A helical minibinder against a DUF2753 domain protein

The starting design was a 63-residue minibinder that laid two helices against a largely helical surface of a DUF2753 domain-containing protein from Alteromonadaceae. All structures were modelled, and whether a replacement strengthened, weakened or maintained binding was likewise decided by computation, not measurement.

Target: MRNSLLCPVYRKWLQLHPEQARIKRQTLKAEALQLRRKGQISRARKLYTQAWEIAHSILLSLRAPENQSALYHQDLVSYAATAMAVNHCSEDQTELRQYVLTDTQHQLNALMPMYASEPSLLFTIQQLKEWLGYAEVLPTSAHLH

Starting binder: MSDEDLEFELKLLKKMHDKLKSNPEKSFSVKFLLKELEEFIEVKISEAKTEKQKEIVKKVLGK

The binder's first helix ran past the target's His88, Glu130, Trp131 and Tyr134. Its second stretched from the target's Ala70 and His73 to Arg36. Nonpolar side chains from both helices met on the target's Trp131, with salt bridges around them. Each mutant was compared with the baseline, the best design up to that point.

With D5S in the first helix, the binder's predicted hold on the target tightened greatly. Its Asp5 had only grazed the target's Thr140, whereas Ser5 hydrogen-bonded to the target's Glu91, as did the backbone of the binder's Ser2. The binder's Leu12 and Leu13 also gained packing. Removing a negative charge probably let this end approach the glutamate. This mutant became the baseline.

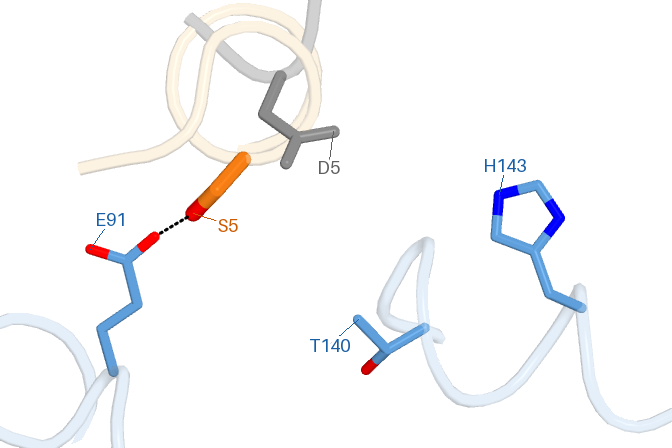
D5S, with the old side chain in gray, the new in orange, and target residues Glu91, Thr140 and His143 in blue. Dashes in these pictures mark polar contacts in a single prediction; some don't hold up in repeat predictions, and the text doesn't count them.

Carrying L33G, E36I and L37Y in the second helix, the binder was predicted to bind far less readily, and no reliable pose emerged. Its Leu33 and Leu37 had covered the target's Trp131, and its Glu36 had paired with the target's Lys29. Lost packing, lost charge or glycine's flexibility could each have contributed.

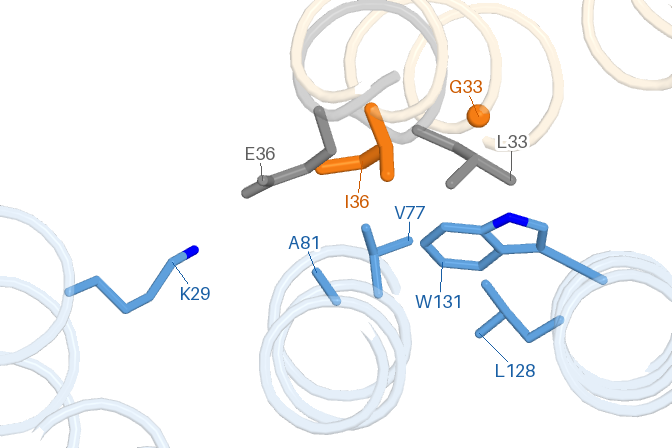
E36I and L33G beside target residues Lys29, Val77, Ala81, Leu128 and Trp131.

When E36D was tried alone, the baseline remained much the better predicted binder, and the mutant could not be placed with confidence. The binder's Glu36 had lain against the target's Ala81 while reaching its Lys29. Aspartate keeps the charge but is one methylene shorter, so reach apparently mattered.

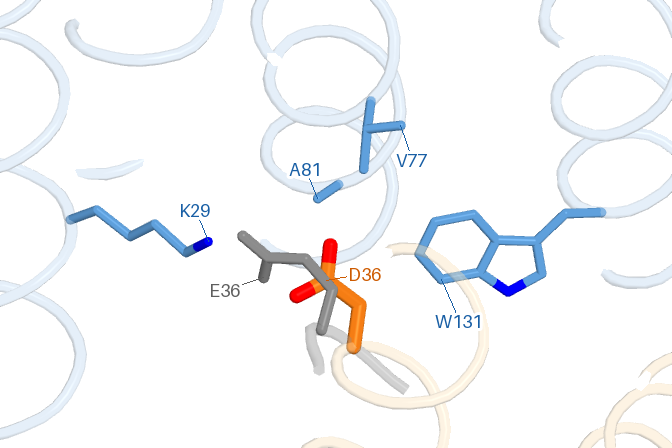
E36D beside target residues Lys29, Val77 and Ala81.

With F40D, the predicted hold loosened sharply and the pose became uncertain. The binder's Phe40 had filled a patch formed by the target's Ala81, Met84, Ala85, His88 and Trp131. A small carboxylate would cover little of this mostly nonpolar surface and be costly to bury.

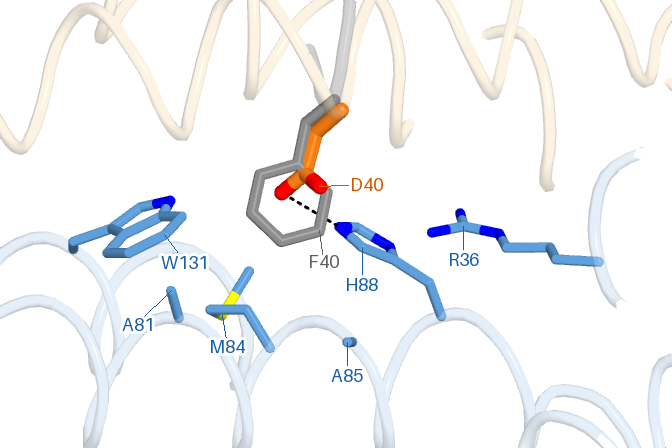
F40D among target residues Ala81, Met84, Ala85, His88 and Trp131.

Bearing K19E, the binder was expected to bind much less readily. Its Lys19 had formed a salt bridge with the target's Glu130, but Glu19 found no lasting partner, presumably repelled by the like charge. Farther along the first helix, the contact with the target's Glu91 from the binder's Ser2 backbone also disappeared.

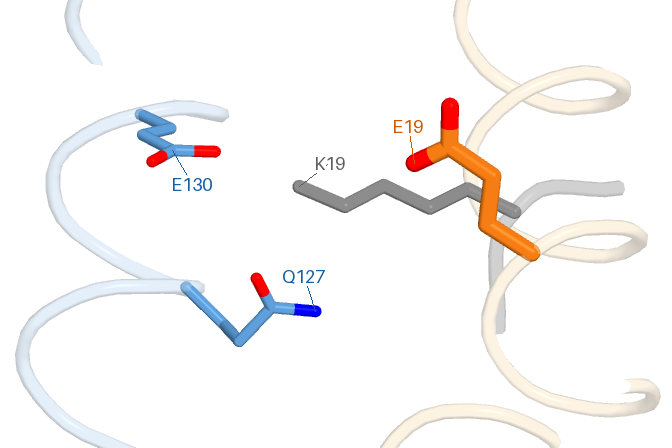
K19E beside target residues Gln127 and Glu130.

The combination of L20Y, F40H and E47L left the baseline far ahead in predicted binding. The binder's Tyr20 hydrogen-bonded to the target's Gln127, which leucine had only brushed. However, His40 lost the target's Met84, Ala85 and Trp131, and Leu47 gave up the salt bridge to the target's Arg36. The losses seemed to outweigh the new bond, though their shares could not be separated.

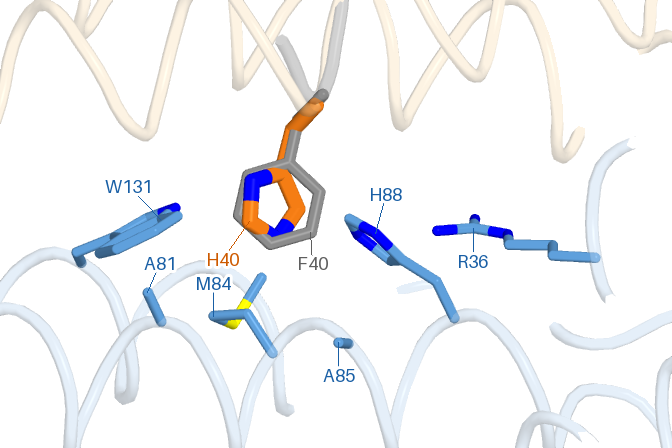
F40H among target residues Ala81, Met84, Ala85, His88 and Trp131.

With M16I, K19L and E36R together, the computed hold slackened greatly, leaving no trustworthy pose. The binder's Met16 had rested on the target's Trp131. The other replacements removed the acid facing the target's Lys29 and the base facing its Glu130, and the new arginine may have added repulsion.

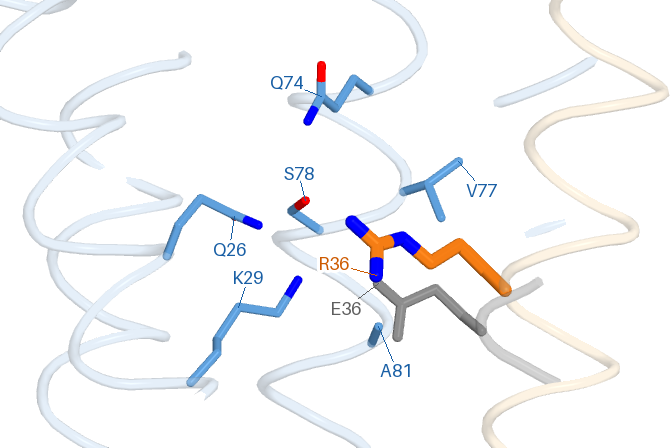
E36R beside target residues Lys29, Gln74, Val77 and Ala81.

Given F32Y, the binder was predicted to bind about as before, and the baseline was kept. Like the binder's Phe32, the tyrosine lay against the target's His73, Gln74 and Val77, although it lost Ala70. The site evidently had room for a hydroxyl but did not reward it.

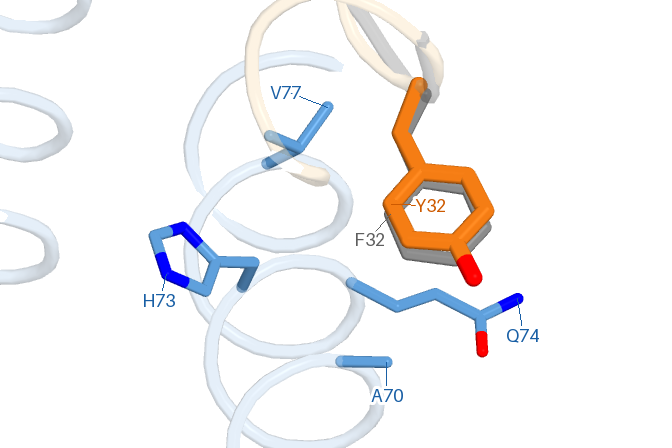
F32Y beside target residues Ala70, His73, Gln74 and Val77.

Against K44N, the baseline was by far the stronger predicted binder. The binder's Lys44 had sat near the target's Arg36, so removing its charge might have seemed helpful. Asn44 only skimmed the target's His88, which lost packing from the binder's Leu13 and Phe40 while gaining contacts from its Met1 and Glu47. That rearrangement may have cost more than the repulsion had.

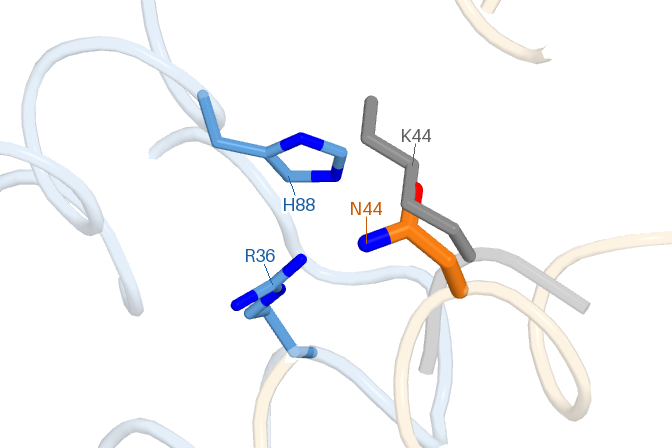
K44N beside target residues Arg36 and His88.

With L13P, M16N and F32K, the predicted hold weakened severely and no dependable pose was found. The original side chains had packed against the target's His88, Trp131 and the stretch from Ala70 to Val77, respectively. Proline could also have disrupted the first helix, but no single cause was isolated.

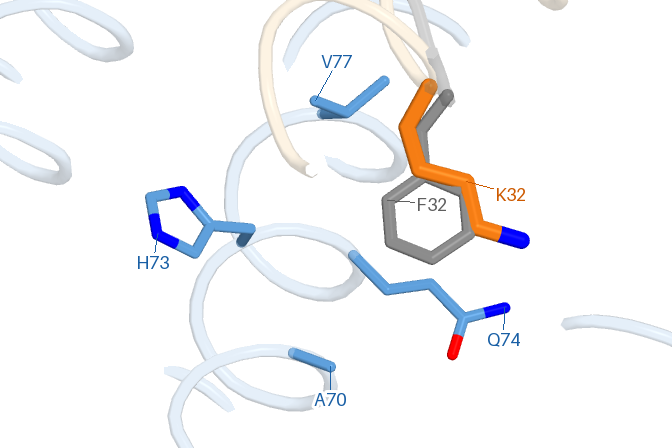
F32K beside target residues Ala70, His73, Gln74 and Val77.

Carrying V43A, the binder was expected to bind far less readily. Its Ala43 still touched the target's Arg36, as valine had, and only the distant bond from the binder's Ser2 backbone to the target's Glu91 was lost. The contacts did not explain so large an effect.

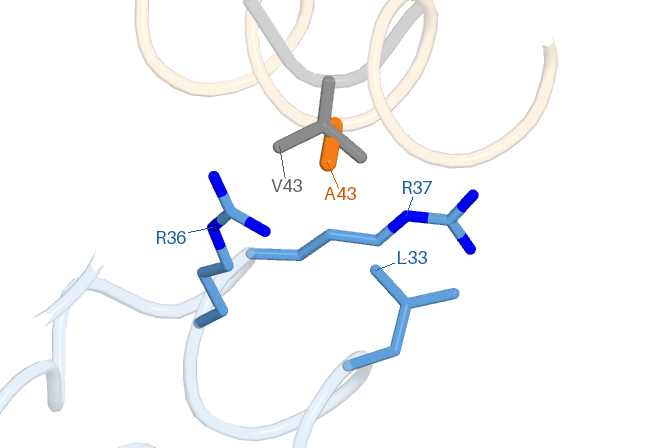
V43A beside target residues Leu33, Arg36 and Arg37.

Once L34I was introduced, the baseline was outperformed in predicted binding. Neither side chain kept contact with the target, so the effect was presumably indirect, perhaps through the binder's own packing. The binder's Lys26 gained the target's Phe123 and its Ser29 backbone bonded to the target's Thr124, while its Phe28 left the target's Ala70 and His73. L34I joined D5S in the baseline.

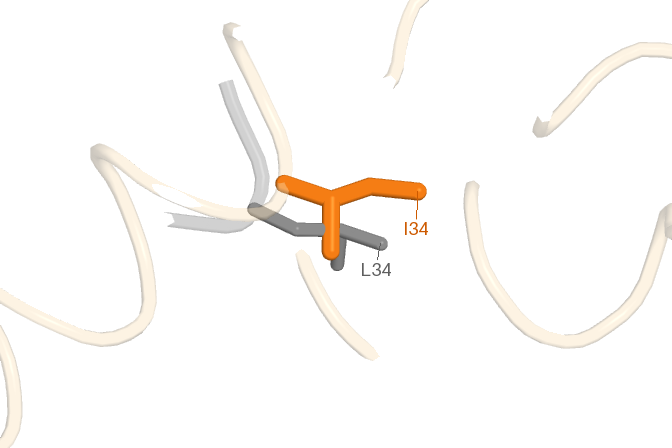
L34I, with no target residue near enough to be drawn.

With S29A, F40D and E47N, the predicted hold loosened drastically and the pose was again unreliable. The binder's Ser29 had bonded through its backbone to the target's His73 and Thr124, and its Glu47 had paired with the target's Arg36. F40D had already been very damaging alone, so little could be learned about the other replacements.

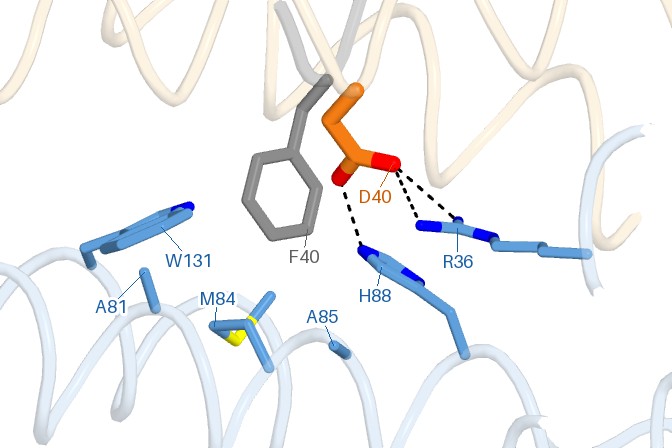
F40D, from the triple mutant, among target residues Met84, Ala85, His88 and Trp131.

Bearing L12V, K15R and S29G, the binder was predicted to bind more readily. Its Val12 kept the packing on the target's Tyr134 and Ala135, and its Arg15 lay on Tyr134 as lysine had. Its Gly29 retained the backbone bond to the target's His73 but not to Thr124, and its Phe28 returned to the target's Ala70 and His73. Smaller side chains may have eased the fit, but none could be credited individually. All three entered the baseline.

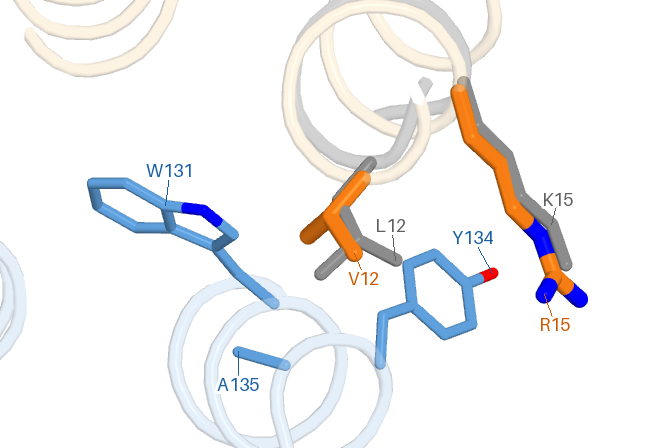
L12V and K15R beside target residues Trp131, Tyr134 and Ala135.

With L33F, the baseline was roughly matched in predicted binding and stayed in place. The binder's Phe33 kept leucine's contacts with the target's Leu128 and Trp131 and traded Val77 for Gln127. Either large nonpolar side chain seemed adequate.

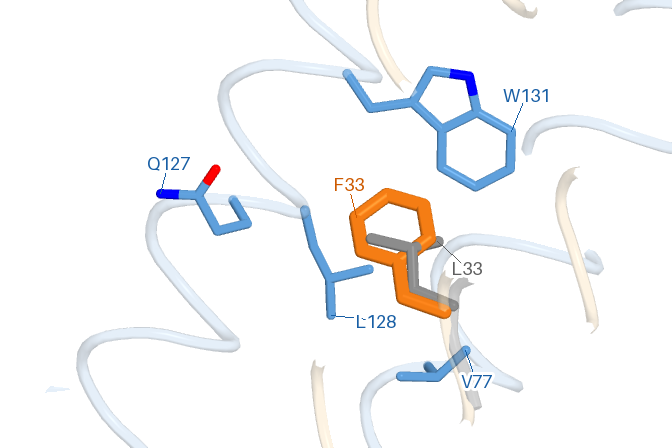
L33F among target residues Val77, Gln127, Leu128 and Trp131.

With E9L in place, the computed hold weakened greatly. The binder's Leu9 still packed on the target's His88 but could not reproduce the salt bridge from Glu9 to the target's Arg97. The pose shifted, and the binder's Ser2 and Ser5 lost their hydrogen bonds to the target's Glu91. The glutamate had probably helped anchor this end of the helix.

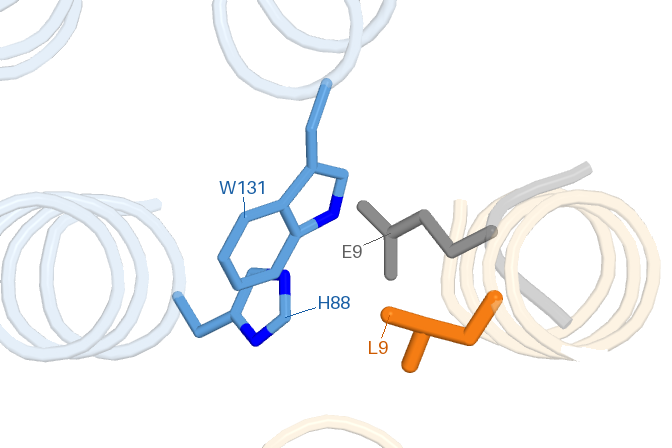
E9L beside target residues His88 and Trp131, with the old binder laid onto the new pose.

Given R15F, K19R and F32N, the binder was expected to bind much as before, and the baseline was retained. Its Phe15 still lay on the target's Tyr134. Its Arg19 preserved lysine's bonds to the target's Glu130 and Gln127 and added a hydrogen bond to Tyr134, while its Asn32 kept only the target's Val77. Gains and losses may have cancelled, but a ring at position 32 was dispensable in this combination.

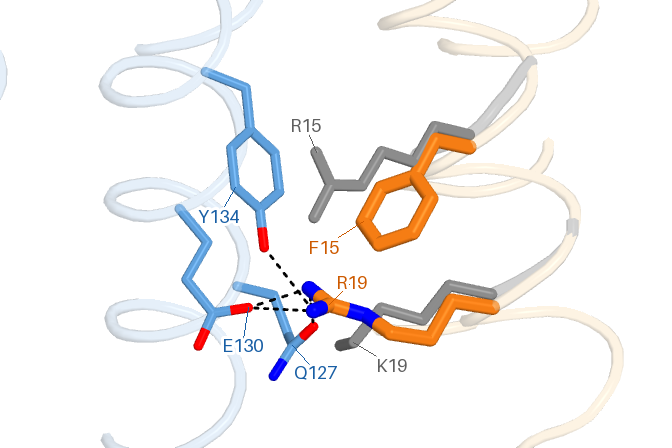
K19R and R15F beside target residues Gln127, Glu130 and Tyr134.

Compared with L13Y, the baseline was much the better predicted binder. The binder's Tyr13 kept leucine's packing on the target's His88 and Trp131 and added a hydrogen bond to His88, yet the binder's Ser2 and Ser5 each lost a contact with the target's Glu91. The larger ring may have nudged the helix out of position.

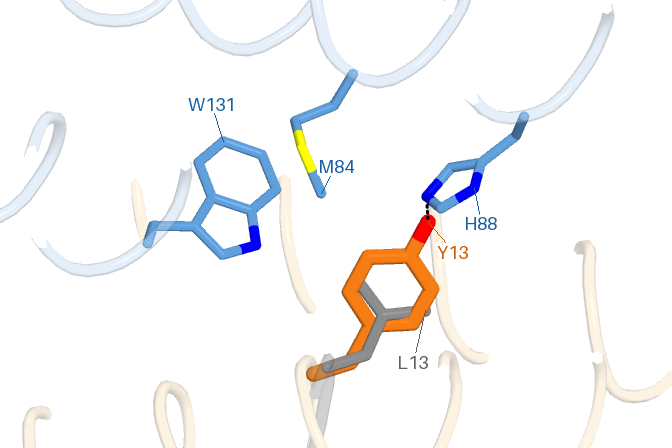
L13Y beside target residues Met84, His88 and Trp131.

The best design overall carried D5S, L12V, K15R, S29G and L34I. It had a confidently modelled interface and was predicted to bind far better than the starting design.

Final binder: MSDESLEFELKVLKRMHDKLKSNPEKSFGVKFLIKELEEFIEVKISEAKTEKQKEIVKKVLGK

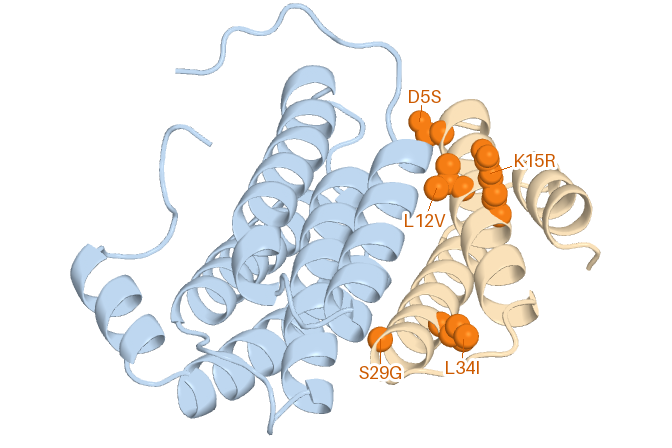
The final complex, with the target in pale blue, the binder in pale orange and the side chains that differ from the start as orange spheres.

For this target, the predictions favored a nonpolar centre, with the binder's Leu13, Met16, Leu33, Leu37 and Phe40 gathered around the target's Trp131. Binder position 40 was best served by phenylalanine and position 13 by leucine, while position 33 accepted either. Position 32 was more permissive, and valine at 43 and isoleucine at 34 were preferred for reasons the contacts left unclear.

Around that centre, the predictions favored serine at binder position 5 for the target's Glu91, lysine or arginine at 19 for its Glu130, and glutamates at 9, 36 and, less certainly, 47 for its Arg97, Lys29 and Arg36. They argued against acids at binder positions 5, 19 and 40, a shortened side chain at 36, and asparagine in place of Lys44. An added hydrogen bond brought no predicted benefit where it came at the expense of existing contacts.